# Binding an acidic, partly nonpolar surface on a clostridial OsmY homolog

A surface that mixes carboxylates with exposed hydrocarbon poses a chemical problem: a binder must cover the nonpolar groups without stripping water from charges it cannot pair. The target here, a Clostridium homolog of the osmotically induced E. coli protein OsmY, presented such a surface to a helical minibinder of 63 residues. All structures and effects on binding described here were estimates from a structure prediction model, not measurements.

Target sequence: MAFSDSSIQSSIKSYIHDSMNDTADDINVSTHDGCVLLSGCVNVLAEKIKAEEISKKVEGVKKVENDITISMDGSSSDKQLTDLLNDNLRNCSRHESFVGVTGKVNGGSALLLGEVDSQDDKESAVREATKTFGITNVVDTIKVR

Starting binder: GFRRYISNAEAEEYMRMARRELRRRGVPKSEVRRRARRLIMQIIMGGRISEREFLRAVERAAR

Backbone model:
């Protein structure tokens, strides 16, 4: 049976609400011919990514276009955001897995450099970067040893 | 680099608390994220604050 755009849209909205609580209020969902458009404004890159991941898992979805924007207030410099990013990598619960990783922020884009012992460590470092306020994009150049 | 800033986990917790407190004070849903984010960025850059200081900052953000 074909899934209607209405049923797809309702399912996505429901899953986003259940998984993301208050952030769901900031996200708009529209669906046409199984193509989902996400829009709105969220606080961190991790929220934009999570909304897309949820949407892709809904039955009947053919494609997800993610136009969600990430809030930038403009008061923080690249140096401040670089320091914040590196502090988060050094002081999160998995900090020992990331000892070989360094970040640098330019214009909200976080470049991650270095080496880790596993793909899981790499993905965890990227995930930590996406939760950092002020980061709108992550360029992952971390190598797995 | 030890604990110069609040952690991402702490920022998420502060964000959740700020959203809740702003809504309780009548801030419209359309404004809550923006006002909470502005407050949380001040905490991130300025360091940990007491619960009393946090609630006073929320009151200012709600006006």
């Amino acid at each position: 049976m074909a899934f209607s755009d209405s049923s797809i849209q309702s399912s996505i909205k429901s899953y986003i609400h259940d998984s993301m609580n208050d952030t769901a209020d900031d996200i708009n969902v529209s669906t046409h011919d199984g193509c989902v458009l996400l829009s709105g404004c969220v606080n961190v890159l991790a929220e934009k990514i999570k909304a897309e991941e949820i949407s892709k898992k809904v039955e009947g979805v053919k494609k997800v276009e993610n136009d969600i924007t990430i809030s930038m207030d403009g008061s923080s410099s690249d140096k401040q955001l670089t320091d914040l990013l590196n502090d988060n990598l050094r002081n999160c619960s998995r900090h020992e897995s990331f000892v070989g990783v360094t970040g640098k922020v330019n214009g909200g884009s976080a470049l991650l450099l270095g080496e880790v012992d596993s793909q899981d460590d790499k993905e965890s470092a990227v995930r930590e970067a996406t939760k950092t306020f002020g980061i709108t994009n992550v360029v992952d150049t971390i190598k797995v040893r | 680099g030890f604990r110069r800033y609040i952690s991402n986990a702490e920022a998420e917790e502060y964000m959740r608390m700020a959203r809740r407190e702003l809504r309780r004070r009548g801030v419209p849903k359309s404004e809550v994220r923006r006002r909470a984010r502005r407050l949380i960025m001040q905490i991130i850059m300025g360091g940990r604050i007491s619960e009393r200081e946090f609630l006073r900052a929320v009151e200012r953000a709600a006006r």

Each design was made from the current lead, initially the starting binder, and compared with it.

## The leucine patch and Phe133

The first design combined Gly1Gln, at a terminus with no steady target contact, and Met45Ala, in the binder's second helix. Met45 had grazed the target's Ser76, Gln80, Leu81 and Leu84. The design ranked lower and was dropped. Gln1 found no partner and Ala45 only brushed Gln80, so the shorter side chain may have left the leucines uncovered.

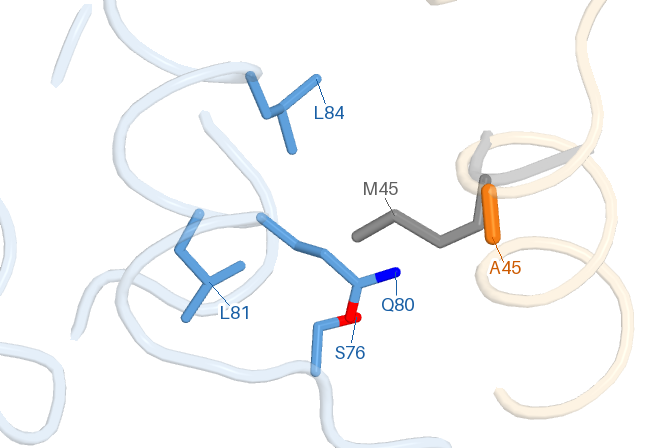
Met45Ala beside the target's Ser76, Gln80, Leu81 and Leu84, with the old side chain gray, the new one orange and target residues blue. Here and below, any dashes link polar atoms that lie close in one sampled model; a bond that most other predictions lack is treated as absent in the text.

Met45Phe replaced the same loosely placed methionine with an aromatic ring. This design ranked higher and became the current lead. Phe45 packed against the target's Gln80, Leu81 and Leu84, probably because a broad, rigid ring covered the patch better than a flexible chain. The binder's Arg3 also gained a hydrogen bond to the backbone of target Asn91.

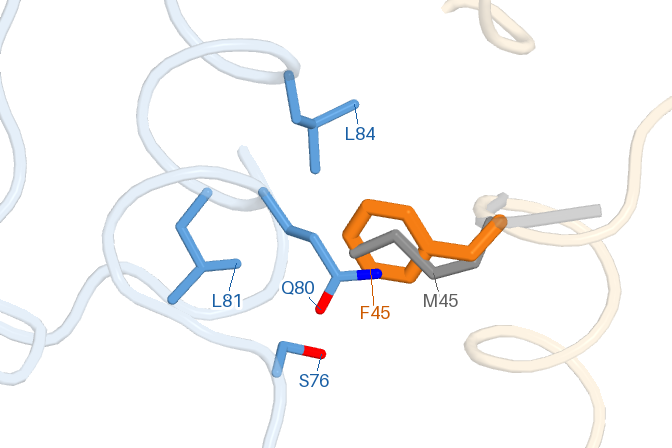
Met45Phe with the target's Ser76, Gln80, Leu81 and Leu84.

Glu12Gln and Met17Lys changed first-helix residues that had no steady hold on the target. The pair ranked higher, and both were carried forward in the current lead. Gln12 packed on the target's Phe133, Lys17 remained free, and the binder's Arg34 and Arg38 settled against target Asp73. Both edits made the binder more positive, which may have suited the acidic surface, but neither was tested alone.

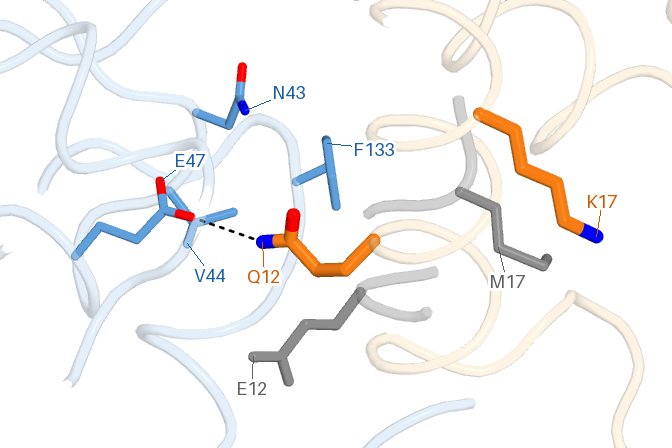
Glu12Gln and Met17Lys, with the target's Asn43, Val44, Glu47 and Phe133.

## Around Asp87 and Asp26

Tyr5His altered the binder's N-terminal loop, where tyrosine lay across the target's Asp83, Leu84 and Asp87 and its backbone hydrogen-bonded to Asp87. The design ranked far lower. His5 made only glancing contact, and Arg3 lost its salt bridge and hydrogen bonds. The larger ring apparently helped to position the whole loop.

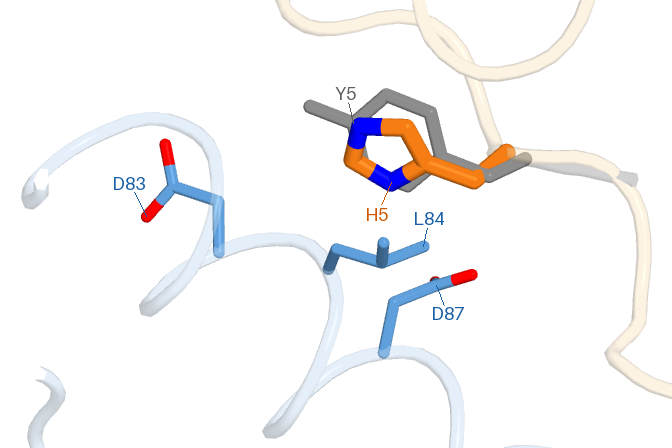
Tyr5His with the target's Asp83, Leu84 and Asp87.

Arg3Asn came with Arg33Phe. Arg3 had formed a salt bridge with the target's Asp87 and hydrogen bonds to Asn88 and the Asn91 backbone; Arg33, in the second helix, had packed on target Asp26 and Cys41 and bonded to the Cys41 backbone. The result ranked far lower. Asn3 scarcely reached Asp87, while Phe33 touched more of the target but could not supply the hydrogen bond. Removing either cation from beside an aspartate could have been costly.

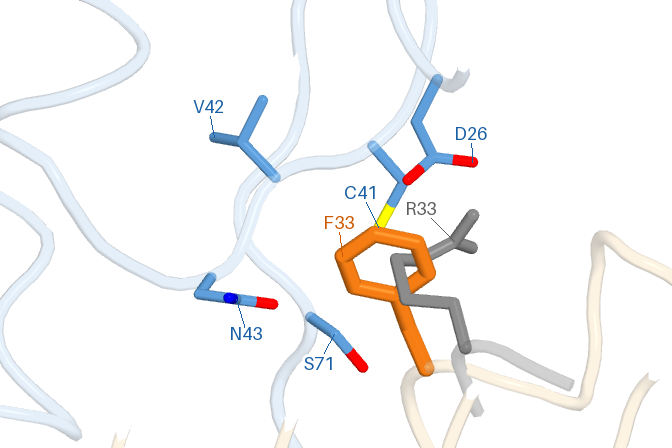
Arg33Phe with the target's Asp26, Cys41, Val42, Asn43 and Ser71.

Arg3Lys put a different cation in place of the arginine that engaged target Asp87, Asn88 and Asn91. The ranking was essentially unchanged, and the current lead kept arginine. Lysine preserved the salt bridge and the Asn88 hydrogen bond, suggesting that reach and charge mattered more than the lost bond to the Asn91 backbone.

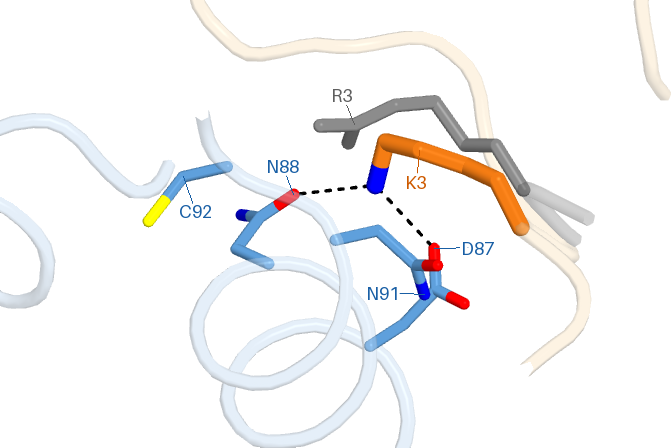
Arg3Lys with the target's Asp87, Asn88, Asn91 and Cys92.

## Leu84 and its polar surroundings

Ile44Pro replaced a second-helix residue that packed on the target's Leu84 and Phe133. It ranked far lower. Pro44 had no steady contact, and the binder's N-terminal loop lost hydrogen bonds as well. Proline lacks the amide hydrogen that a helix needs, so local distortion probably compounded the lost packing.

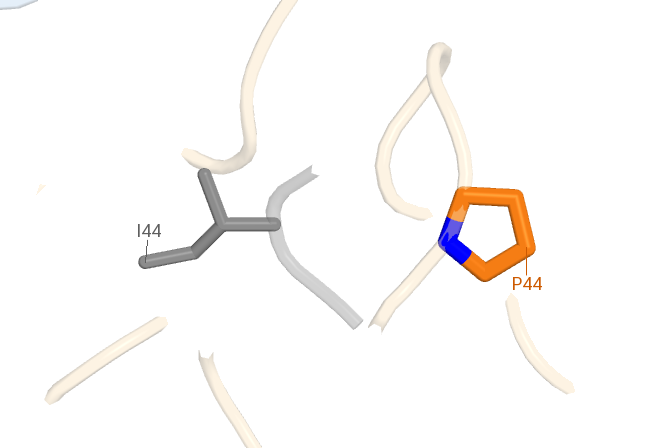
Ile44Pro, with the old binder laid onto the new pose and no target residue near enough to draw.

Tyr5His returned alongside Asn8Pro. Tyr5 had covered target Asp83, Leu84 and Asp87, while Asn8, in the first helix, had hydrogen-bonded to target Asn88 and Glu128 and rested on Lys131. This combination ranked lower than the current lead. His5 shifted to Asp87, Asn88 and Asn91, Pro8 packed without hydrogen bonding, and Arg3 again lost its polar contacts. Why the penalty was milder than for Tyr5His alone was unclear.

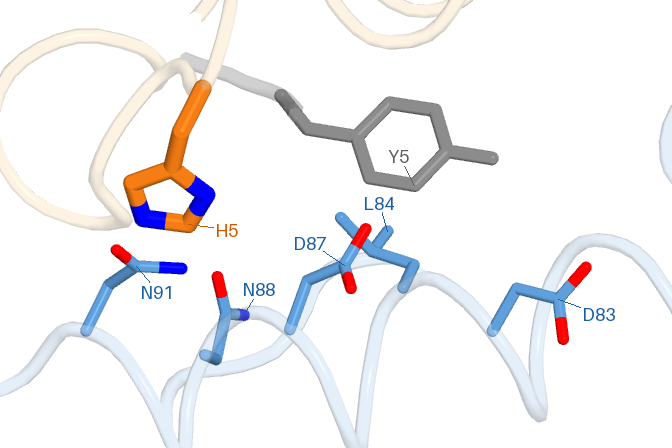
Tyr5His with the target's Asp83, Leu84, Asp87, Asn88 and Asn91.

Phe45Tyr added a hydroxyl to the ring that sat on the target's Ser76, Gln80, Leu81 and Leu84. The design ranked lower. Tyr45 hydrogen-bonded to Ser76 but no longer packed on either leucine, so the new bond seemingly came at the expense of more valuable nonpolar contact.

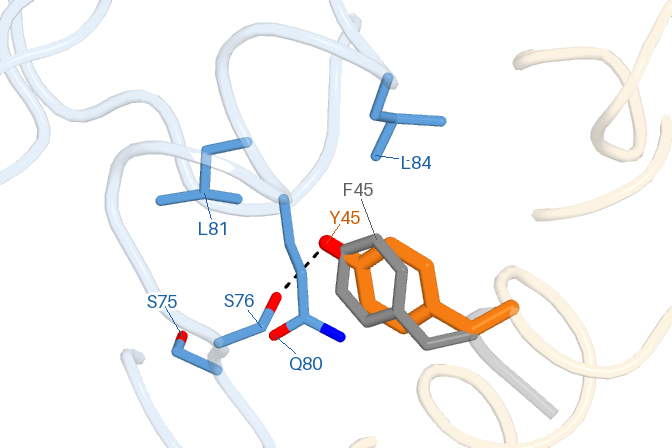
Phe45Tyr with the target's Ser76, Gln80, Leu81 and Leu84.

Asn8Ser shortened the residue bonded to target Asn88 and Glu128, and Arg16His replaced a first-helix arginine that only skimmed target Asp22. Together they ranked lower. Ser8 kept the same partners, and His16 gained packing on target Asn21 and Asp22 and a hydrogen bond to the latter. These contacts did not explain the decline, though lost positive charge may have contributed.

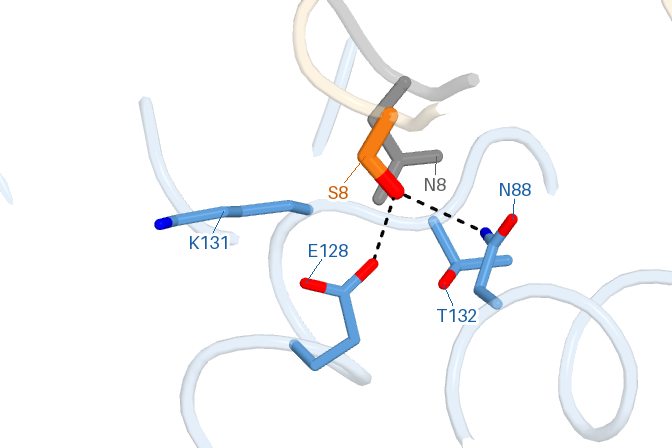
Asn8Ser with the target's Asn88, Glu128, Lys131 and Thr132.

Gly1Leu gave a side chain to the binder's terminus, which lay in marginal contact with target Asn91. It ranked about level with the current lead and was not kept. Leu1 made the same faint contact, as might be expected of a loose chain end.

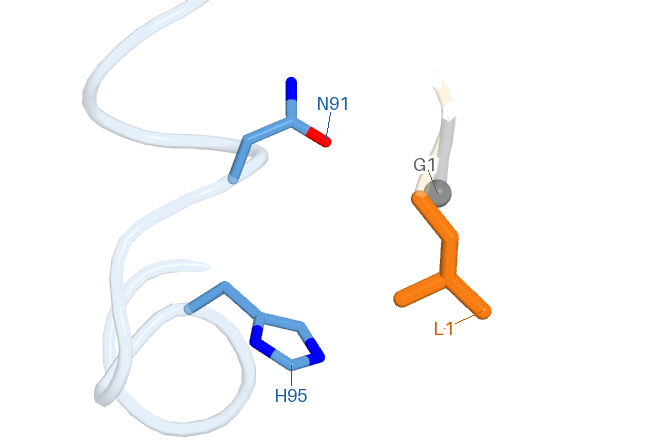
Gly1Leu with the target's Asn91 and His95.

## The Asp73 loop

Arg37Lys changed a second-helix arginine that packed on the target's Asn43, Ser71, Asp73 and Phe133 and bonded to the backbone of Ser71 and Asp73. Despite the conserved charge, it ranked lower. Lys37 bonded to the backbone of target Asn43 and Ser71 but left Asp73, as did the binder's Arg34 and Arg38. The broad guanidinium group probably spanned this loop in a way that an amine could not.

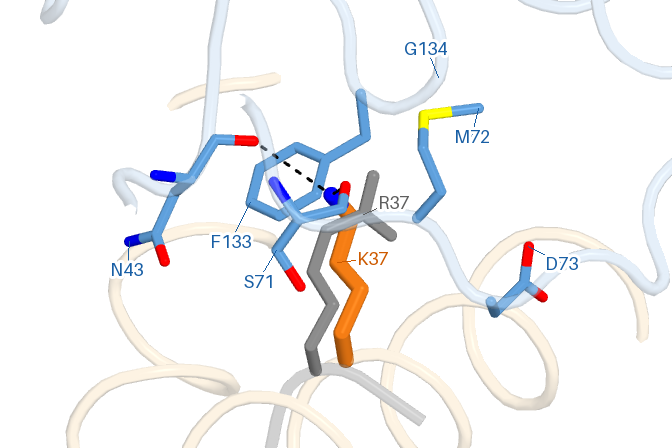
Arg37Lys with the target's Asn43, Ser71, Asp73 and Phe133.

## The Asp83–Asn91 helix and neighboring sites

Tyr5His and Ile44Asp replaced residues that both packed on target Leu84, with Ile44 also on Phe133. The design ranked far lower. The model could not place the binder with confidence, so no new contacts could be assigned. Tyr5His was already damaging alone, and a carboxylate facing nonpolar side chains plausibly added to the difficulty.

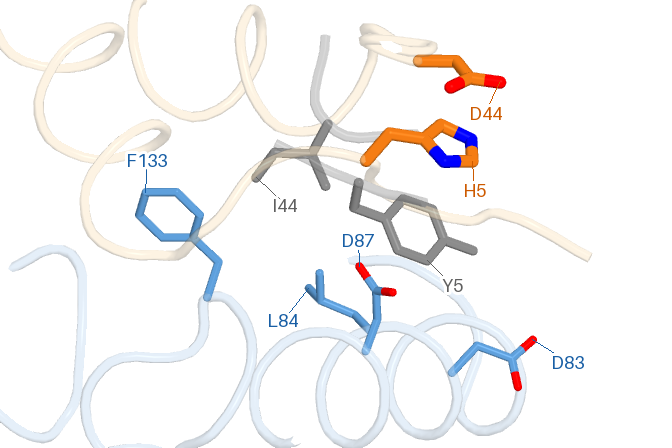
Tyr5His and Ile44Asp, with the target's Asp83, Leu84, Asp87 and Phe133.

Arg3Leu and Tyr5Arg exchanged the loop's salt-bridging arginine and its packing tyrosine, both partners of target Asp87. This arrangement ranked far lower. Leu3 made no steady contact, while Arg5 took over the salt bridge and touched target Leu84. The binder's Arg4 lost its backbone bond to Asp87, suggesting that a relocated charge could not preserve the loop's fit.

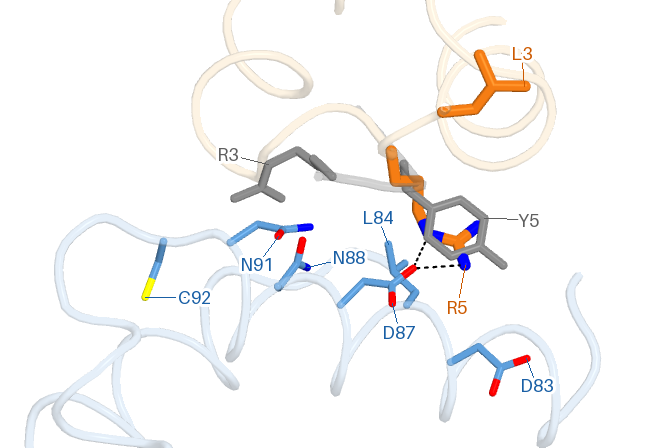
Arg3Leu and Tyr5Arg, with the target's Asp83, Leu84, Asp87, Asn88 and Asn91.

Arg3Gln neutralized the partner of target Asp87, and Arg38Tyr replaced a second-helix residue resting on target Asp73 and Gly74. The pair ranked lower. Tyr38 kept that packing, whereas Gln3 retained only contact with target Asn91. The missing salt bridge and hydrogen bonds were a likely cause, although both edits removed charge.

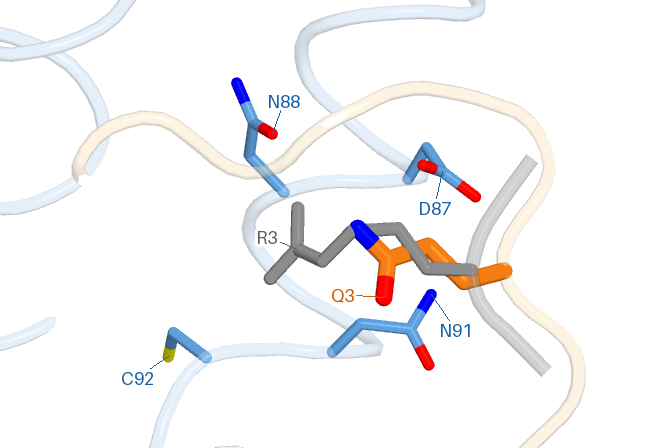
Arg3Gln with the target's Asp87, Asn88, Asn91 and Cys92.

Arg3Tyr and Phe45Arg replaced the cation at target Asp87 and the ring on the leucine patch. The design ranked far lower. Tyr3 found no steady partner, Arg45 only hydrogen-bonded to target Ser76, and the binder's Tyr5 slid off target Asp83 and Leu84. Each new side chain appeared mismatched to its site.

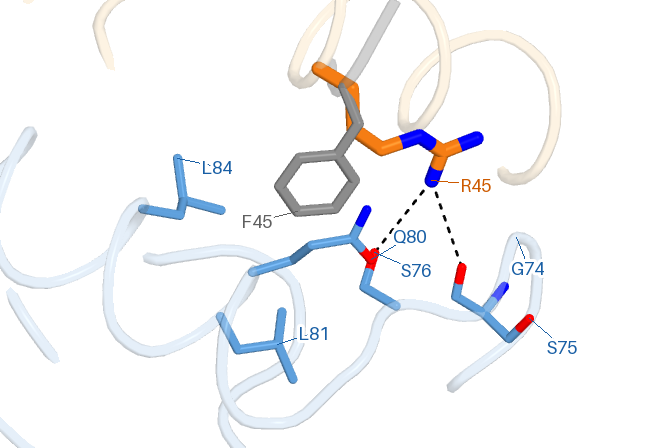
Phe45Arg with the target's Ser76, Gln80, Leu81 and Leu84.

Tyr5Lys and Arg33Tyr changed the ring over target Asp83, Leu84 and Asp87 and the arginine on target Asp26 and Cys41. This design ranked far lower. Tyr33 hydrogen-bonded to Asp26 and the Cys41 backbone, but Lys5 had no steady contact. The binder's Phe2 moved onto the vacated surface and Arg3 lost its polar contacts, pointing to a rearranged loop as one probable cause.

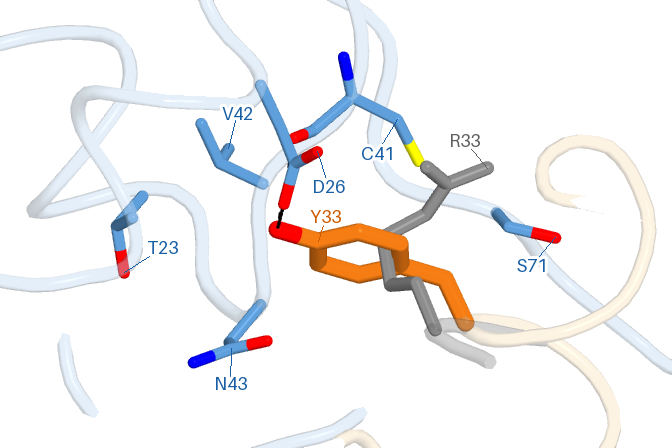
Arg33Tyr with the target's Asp26, Cys41, Val42, Asn43 and Ser71.

## The interface as a whole

The best design carried Met45Phe, Glu12Gln and Met17Lys. It ranked far higher than the starting binder, and its interface was predicted with confidence.

Final binder: GFRRYISNAEAQEYMRKARRELRRRGVPKSEVRRRARRLIMQIIFGGRISEREFLRAVERAAR

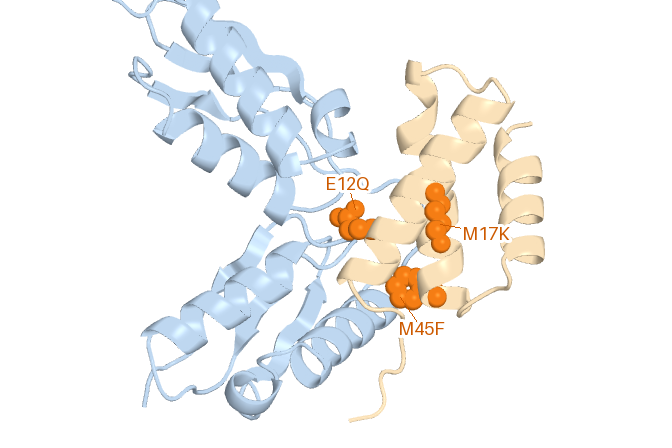
The final complex, with the target pale blue, the binder pale orange and side chains that differ from the start as orange spheres.

The predictions favored a nonpolar center bordered by cations. On the binder, position 45 did best with phenylalanine over target Leu81 and Leu84, and position 44 with isoleucine against Leu84 and Phe133. Binder Ala11, Gln12, Ile40 and Met41 also surrounded Phe133. The N-terminal loop did best with tyrosine at 5 and a long cation, arginine or lysine, at 3 to meet target Asp87. At binder position 37, arginine was preferred to lysine for the Asp73 loop. Asn8 and Arg33 supplied hydrogen bonds, although their separate worth was never isolated.

The modelled results argued against proline at 44, small or polar groups at 45, replacing Tyr5, and removing positive charge near the target's aspartates. A new hydrogen bond did not compensate when the leucine patch lost its cover.